Interviewer: What chemical problem does this site pose?

Designer: The target, a PepSY domain-containing protein from Alphaproteobacteria, presents an acidic helix beside strands and loops where hydrophobic and charged side chains alternate. An antibody must cover the greasy patches while leaving nearby charges with water or a polar partner. Everything said here about structure and binding is computed, not measured.

Interviewer: The target sequence is: MRNVLIAAAALGLLATPTMVQAQDPVTEEQAISIAERHGMVRLKDVDREDYGWEVEGWTADGREIEVEINHDGTVREIDIDDD

The starting antibody Fv, with heavy chain (HC) and light chain (LC) each numbered sequentially, is: VH: EVQLVESGGGLVQPGGSLRLSCAASGFTFHFQIDHWVRQAPGKGLEWVASILHLSGQTYYADSVKGRFTISADTSKNTAYLQMNSLRAEDTAVYYCARPGDGYTPYGGGLEYWGQGTLVTVSS VL: DIQMTQSPSSLSASVGDRVTITCRASQSIDDNLAWYQQKPGKAPKLLIYSADNLQSGVPSRFSGSRSGTDFTLTISSLQPEDFATYYCQQYFTLPYTFGQGTKVEIK

Predicted complex (target, then binder):
């Protein structure tokens, strides 16, 4: 664990790996959270995709909803069945 | 193992307030939703409120909208039901419940239930 | 809101009897129906989910079925420990709603 180092000290070295971050890709839980904010109340399936995540489930009024989420957390597409 | 433990029930006068807690432990699945379901003495079950833990989205039965607030503290694995403007018809055993992550972790019925906590609203 | 009409409200049966309890949804809920058993002073226990899937640890004498919006819980051979109240519940739309319950009494 390189970052653990970090504490230490006895060696007199200090490498603080300063991560000037590109944003980390969204996690599965973050993708589900994004889908919930778009109306999903019950989860059916979560698939990892090359672009990010595909989250499927149902809205509060029982329609199927699919939310495609890019690695940066932006929504690629939302598809809600009309009936 | 998943366990749900309700607390905070008691006797309160009409118009009063009470806060229920639901402490969860042992759960390991990715999708978390807490439901509150109540049962008046000698009566059936009524869904009261839900919270989606990941987003914080909340949903309420019409009978409690504007009076009850569900919330969660994910760092403590605890959901709360703040009950204000209590009425005699709110007298019930209050259960917290969660869906399971068994064969169909993304759906199904309420696999996990607490023991219930009694709320009595009486003058 | 989706109403769940459960019948009968109570029944008496002998050990070994086949017992059926029905639940009708006021509109389509697909398979989004659960059955619960509740004994006095206890929380409900999930028996069946998705209309006909037996929950882990539930005896095989319990089964569920669906025909359109009509749902049935069957106990193929009633046992003394099956004395309880049974509820159906739809989880298709909010608000989630329950049937009024069926009290099963052992003769």
């Amino acid at each position: 664990m390189r970052n653990v180092l970090i504490a230490a000290a006895a060696l007199g070295l200090l490498a603080t790996p300063t991560m000037v971050q590109a944003q980390d890709p969204v996690t599965e839980e973050q993708a589900i959270s994004i889908a919930e904010r778009h109306g999903m109340v019950r989860l059916k399936d979560v698939d990892r995709e090359d672009y990010g995540w595909e989250v499927e489930g149902w809205t509060a009024d029982g329609r199927e909803i699919e939310v495609e989420i890019n690695h940066d957390g932006t929504v690629r597409e939302i598809d809600i069945d009309d009936d | 193992e998943v366990q749900l433990v309700e607390s905070g029930g008691g006797l309160v006068q009409p118009g009063g307030s009470l806060r229920l807690s639901c402490a969860a432990s042992g759960f390991t699945f990715h999708f978390q939703i807490d439901h509150w379901v109540r049962q008046a003495p000698g009566k059936g079950l009524e869904w009261v409120a839900s919270i989606l833990h990941l987003s914080g989205q909340t949903y309420y039965a019409d009978s409690v909208k504007g009076r009850f607030t569900i919330s969660a503290d994910t760092s403590k694995n605890t959901a709360y039901l703040q009950m204000n403007s209590l009425r005699a018809e709110d007298t019930a055993v209050y259960y917290c419940a969660r869906p399971g992550d068994g064969y169909t972790p993304y759906g199904g019925g309420l696999e996990y239930w607490g023991q219930g906590t009694l709320v009595t609203v009486s003058s | 809101d989706i109403q769940m009409t459960q019948s009968p409200s109570s029944l008496s049966a002998s050990v070994g009897d086949r017992v059926t309890i029905t639940c009708r949804a006021s509109q389509s809920i697909d398979d989004n129906l659960a059955w619960y058993q509740q004994k006095p002073g206890k929380a409900p226990k999930l028996l069946i989910y998705s209309a006909d899937n037996l929950q882990s640890g539930v005896p095989s004498r319990f089964s569920g079925s669906r025909s359109g919006t009509d749902f049935t819980l069957t106990i193929s051979s009633l046992q003394p420990e099956d004395f309880a109240t049974y509820y159906c519940q739809q989880y298709f739309t909010l608000p989630y709603t329950f049937g009024q319950g069926t009290k099963v009494e052992i003769k």

How do they meet?

Designer: HC CDR-H2 lies along the target helix around Ser33 and Glu36, while LC CDR-L3 reaches target Arg42 and the stretch from Ala60 to Gly62. This design is the first baseline, and each round is compared with the baseline of the moment.

Interviewer: The first swap is HC Tyr59→Ser. What happens?

Designer: Tyr59 rests against target Val41. The swap is expected to reduce affinity sharply, and no reliable binding mode emerges. Serine is probably too small to replace the ring's cover over valine.

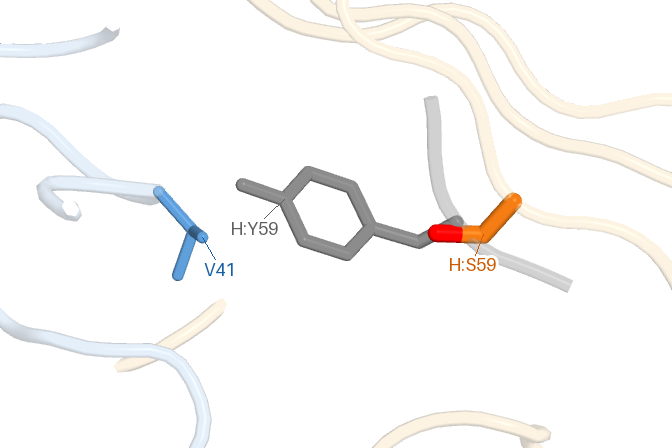
HC Tyr59→Ser near target Val41, with the old side chain gray, the new one orange and target residues blue. Only one of the repeated predictions is pictured each time, with dashes for its possible hydrogen bonds; some don't hold up in repeat predictions, and the text doesn't count them.

Interviewer: What about HC Tyr106→Val with LC Leu94→Ala?

Designer: Tyr106 touches target Leu43, and Leu94 lies against target Ala60, with a hydrogen bond between their backbones. The predicted effect is strongly negative, leaving the complex uncertain. Both swaps remove hydrophobic surface, so either could be responsible.

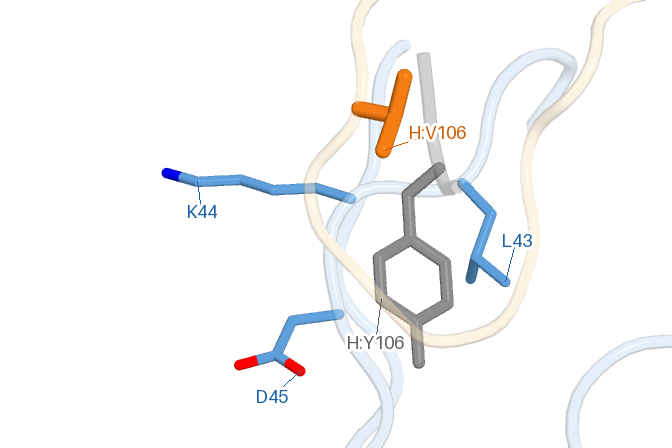
HC Tyr106→Val overlaid on the earlier pose, with target Leu43, Lys44 and Asp45.

Interviewer: And LC Thr93→Asn?

Designer: Thr93 sits against target Asp61. The calculation disfavors the swap. Asparagine keeps that contact, but HC Ser55 loses its packing with target Ser33, and HC Gln57 with target Arg37. The larger amide may shift the whole antibody.

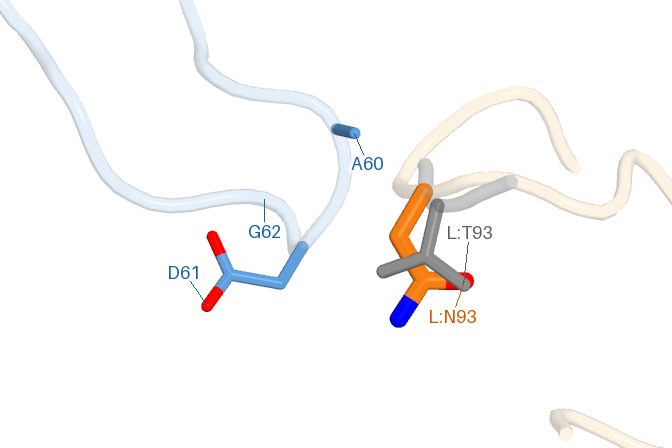
LC Thr93→Asn beside target Ala60, Asp61 and Gly62.

Interviewer: Next door, LC Phe92→Val?

Designer: Phe92 covers target Gly62. The predicted effect is neutral, so phenylalanine stays. Valine still reaches Gly62, HC Leu52 picks up target Val41, and LC Tyr91 gains a backbone hydrogen bond with target Arg42. A ring seems optional here.

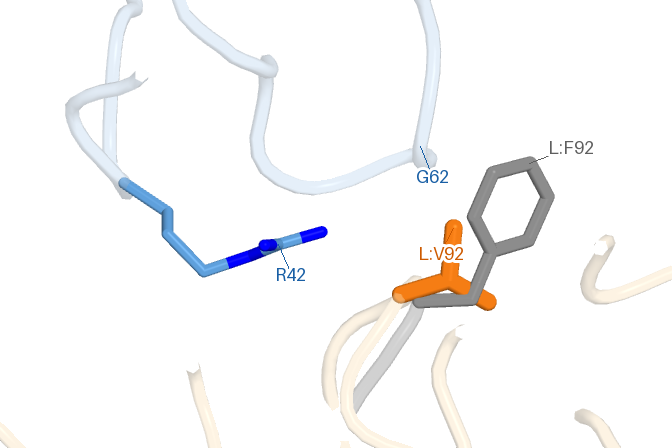
LC Phe92→Val in overlay, with target Arg42 and Gly62.

Interviewer: How does HC Leu52→Val with HC Ser55→Ala fare?

Designer: Leu52 leans on target Glu36. Ser55 touches target Ser33 and Glu36, making side-chain and backbone hydrogen bonds with the latter. The pair is strongly disfavored by the calculation, which finds no dependable placement. The shorter side chain, the missing hydroxyl or both could loosen the grip on the helix.

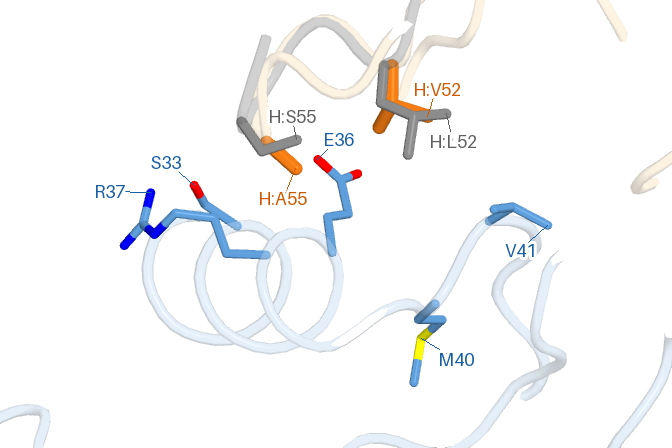
HC Leu52→Val and Ser55→Ala overlaid on the earlier pose, near target Ser33, Glu36 and Val41.

Interviewer: What does HC Leu54→Lys do?

Designer: Leu54 nestles among target Glu29, Ile32 and Ser33, with a backbone hydrogen bond to Ser33. The swap is expected to reduce affinity. Lysine keeps that bond, forms a salt bridge with Glu29 and reaches Glu36, while HC Leu52 gains Val41. But the Ile32 contact disappears, and an exposed salt bridge probably cannot repay that hydrophobic packing.

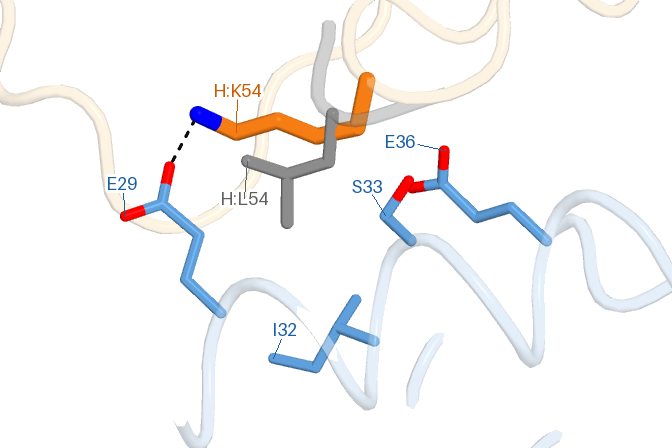
HC Leu54→Lys with target Glu29, Ile32, Ser33 and Glu36.

Interviewer: And HC Leu52→Arg together with HC Tyr59→Leu?

Designer: The original residues contact target Glu36 and Val41, respectively. The predicted effect is severely negative, with no trustworthy arrangement of the partners. Arginine might crowd the site, or leucine might be a poor substitute for the ring; the pairing cannot separate these.

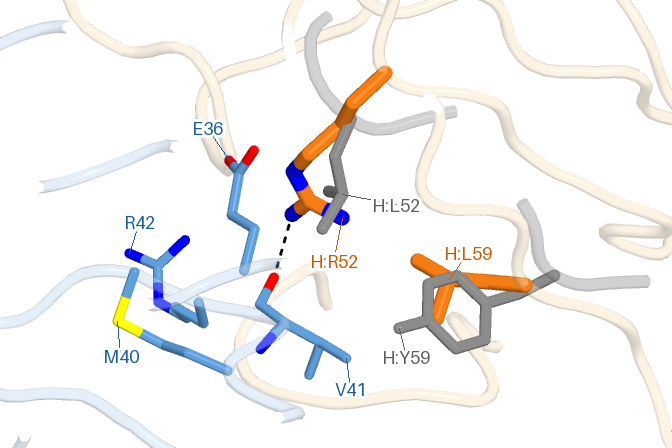
HC Leu52→Arg and Tyr59→Leu near target Glu36, Met40, Val41 and Arg42.

Interviewer: What about HC Phe31→His with LC Thr93→Ser?

Designer: Phe31 touches target Ile32, and Thr93 target Asp61. The calculation favors the pair, which becomes the baseline. His31 contacts target Leu43 instead, Ser93 retains Asp61, and LC Tyr91 gains a backbone hydrogen bond with Arg42. Smaller, more polar side chains may settle better on this mixed surface, though neither swap can claim the credit alone.

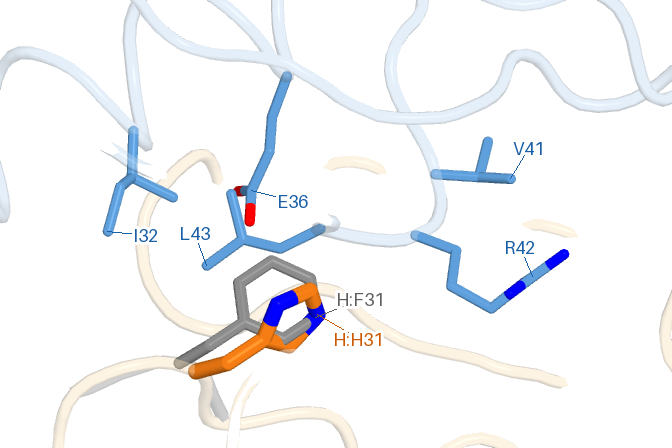
HC Phe31→His with target Ile32, Glu36, Val41, Arg42 and Leu43.

Interviewer: From there, HC Leu52→Pro with LC Phe92→Trp?

Designer: Leu52 meets target Glu36, and Phe92 target Gly62. Together the swaps are expected to reduce affinity greatly, and the binding geometry becomes unreliable. Proline could distort CDR-H2, and tryptophan could be too bulky.

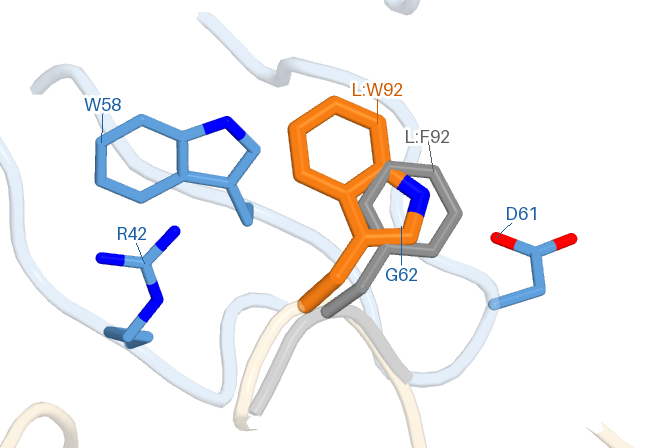
LC Phe92→Trp near target Arg42, Trp58, Asp61 and Gly62.

Interviewer: How about LC Ser93→His?

Designer: Ser93 adjoins target Asp61. The predicted effect is negative, although histidine keeps the contact. Taken with asparagine, this suggests the position prefers a small hydroxyl-bearing residue.

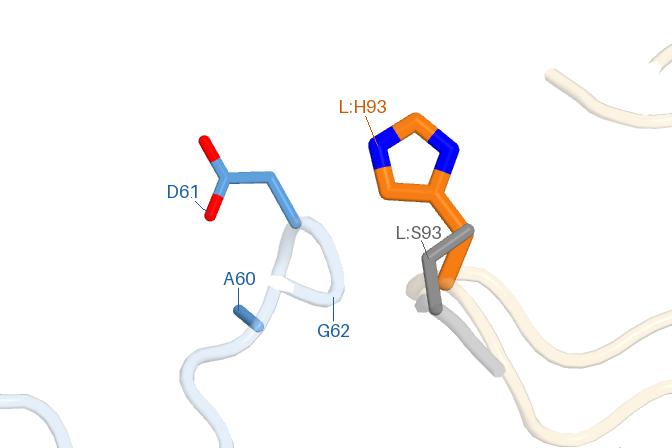
LC Ser93→His beside target Ala60, Asp61 and Gly62.

Interviewer: And HC Tyr106→Ser?

Designer: In this baseline, Tyr106 has no persistent contact with the target. The swap is expected to enhance affinity and is carried forward. Serine makes no lasting contact either, so the interface offers no direct explanation. Shedding an idle ring might help CDR-H3 settle.

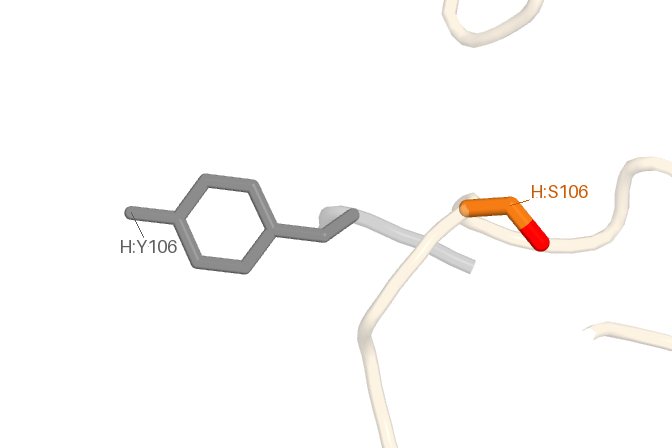
HC Tyr106→Ser in overlay, with no target residue close enough to draw.

Interviewer: In the same loop, HC Thr104→Ser?

Designer: Thr104 only grazes target Leu43. Predicted affinity is essentially unchanged, so threonine remains. Serine loses that faint contact while HC His31 regains its packing on Leu43. The methyl group apparently contributes little.

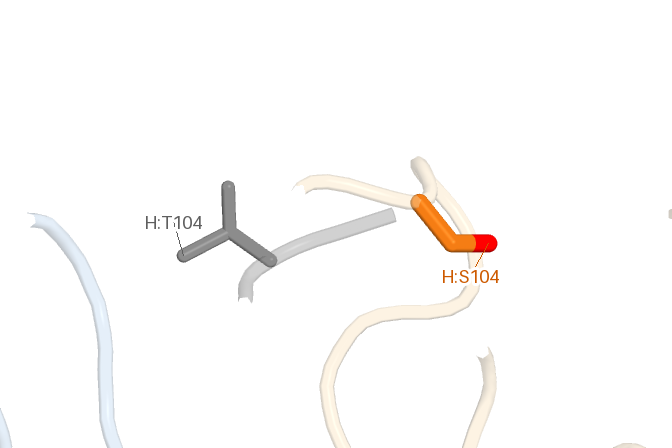
HC Thr104→Ser in overlay, with no target residue within drawing range.

Interviewer: What happens with LC Asn32→Asp?

Designer: Asn32 hydrogen-bonds to target Arg42. The calculation is indifferent, and the baseline stands. Aspartate forms a salt bridge with Arg42 and HC His31 gains target Ile32, but LC Tyr91 loses its backbone hydrogen bond with Arg42. These changes may cancel.

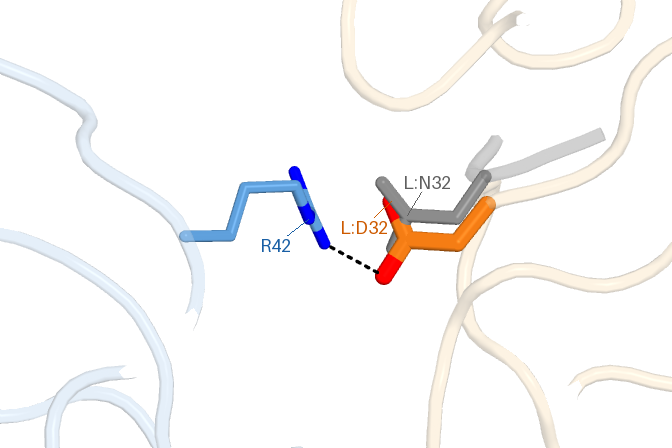
LC Asn32→Asp with target Arg42.

Interviewer: And HC Tyr59→Met?

Designer: Tyr59 still covers target Val41. The swap is heavily disfavored by the calculation, even though methionine also reaches Val41. With serine disfavored too, the position seems to need tyrosine's broad, rigid shape, beyond mere hydrophobic contact.

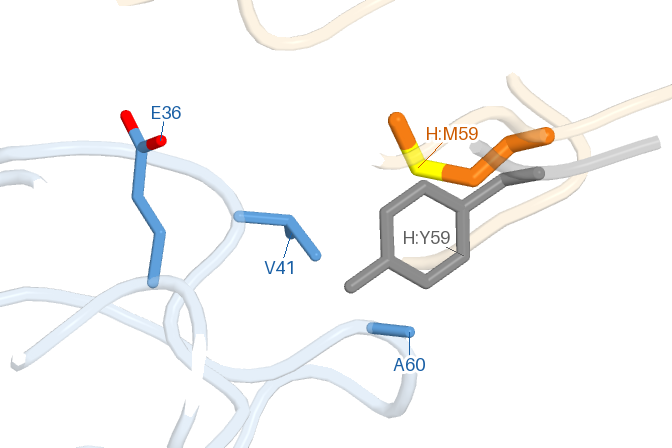
HC Tyr59→Met with target Glu36, Val41 and Ala60.

Interviewer: What about HC Leu52→Phe?

Designer: Leu52 now touches target Glu36 and Val41. The predicted effect is strongly negative. Phenylalanine keeps both contacts, but LC Tyr91 loses its backbone hydrogen bond with Arg42. The ring may wedge the partners apart.

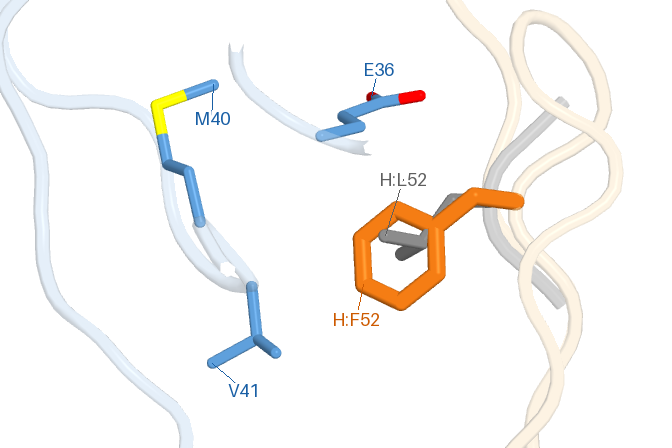
HC Leu52→Phe with target Glu36, Met40 and Val41.

Interviewer: How does HC Ile33→Val fare?

Designer: Ile33 just brushes target Val41. The swap is favored by the calculation and joins the baseline. Valine has no consistent target contact, but HC His31 gains packing on Leu43. Trimming may give neighboring residues room, though that same contact appeared without benefit in the Thr104 round.

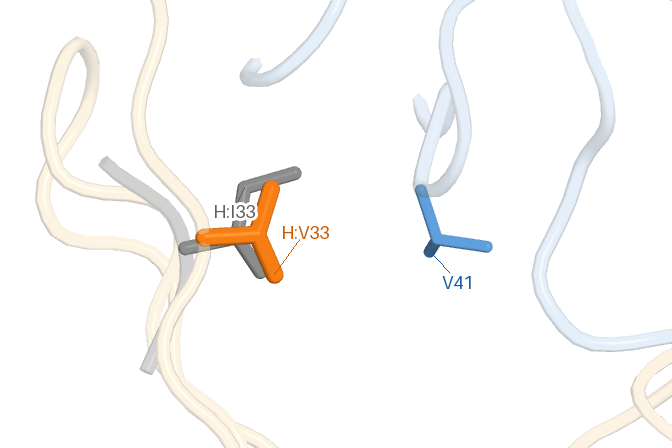
HC Ile33→Val near target Val41.

Interviewer: And LC Tyr91→Val?

Designer: Tyr91 lies against target Arg42. The swap is expected to reduce affinity. Valine hardly reaches the arginine, probably forfeiting the broad surface that an aromatic ring offers its long side chain.

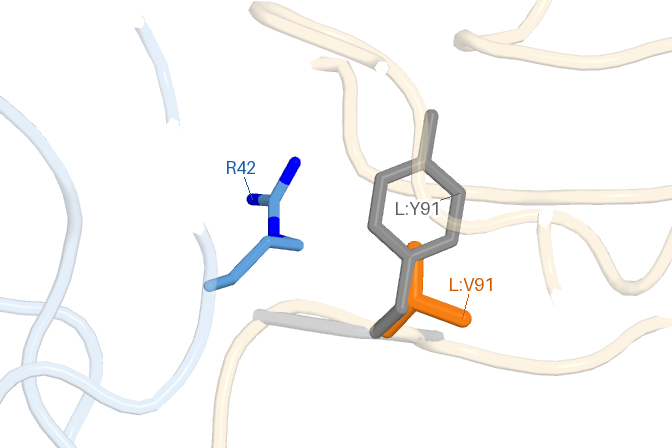
LC Tyr91→Val with target Arg42.

Interviewer: What does LC Asn32→Asp do on this baseline?

Designer: Asn32 still hydrogen-bonds to target Arg42. The predicted effect is again neutral, so asparagine stays. The salt bridge forms with no other contact changing, which suggests that the cost of stripping water from the charges offsets their attraction.

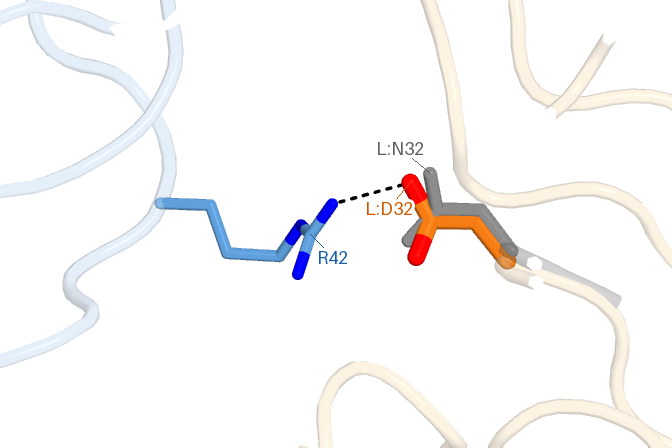
LC Asn32→Asp beside target Arg42.

Interviewer: Which design comes out best overall?

Designer: The one carrying HC Phe31→His, Ile33→Val and Tyr106→Ser, plus LC Thr93→Ser. It is strongly favored over the start, and its interface is predicted with confidence.

Its sequence is: VH: EVQLVESGGGLVQPGGSLRLSCAASGFTFHHQVDHWVRQAPGKGLEWVASILHLSGQTYYADSVKGRFTISADTSKNTAYLQMNSLRAEDTAVYYCARPGDGYTPSGGGLEYWGQGTLVTVSS VL: DIQMTQSPSSLSASVGDRVTITCRASQSIDDNLAWYQQKPGKAPKLLIYSADNLQSGVPSRFSGSRSGTDFTLTISSLQPEDFATYYCQQYFSLPYTFGQGTKVEIK

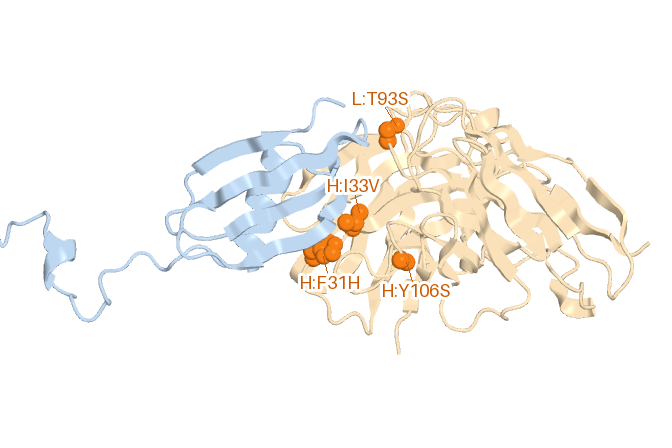
The final complex, with the target pale blue, the binder pale orange and side chains that differ from the start as orange spheres.

Interviewer: So what does this target want from a binder?

Designer: The predictions favor close shape matching along the helix and adjoining strand: HC Leu52 against target Glu36, HC Leu54 over target Ile32, and the ring of HC Tyr59 on target Val41. HC Ser55 hydrogen-bonds to Glu36, though it is never changed alone. In the final model, HC His31 meets target Leu43, HC His30 meets target Glu29, and HC Tyr103 covers target Leu43 and Val46 while hydrogen-bonding to Glu28. Those last two HC positions are untested.

At target Arg42, the predictions favor aromatic LC Tyr91 and accept asparagine or aspartate at LC 32. Target Gly62 takes phenylalanine or valine at LC 92, target Asp61 suits a small hydroxyl residue at LC 93, and LC Leu94 pairs its backbone with target Ala60. At the margins, smaller residues are favored at HC 33 and 106. The predictions argue against removing the rings at HC 59 and LC 91, adding bulk at HC 52 or LC 93, and trading hydrophobic packing for a salt bridge at HC 54.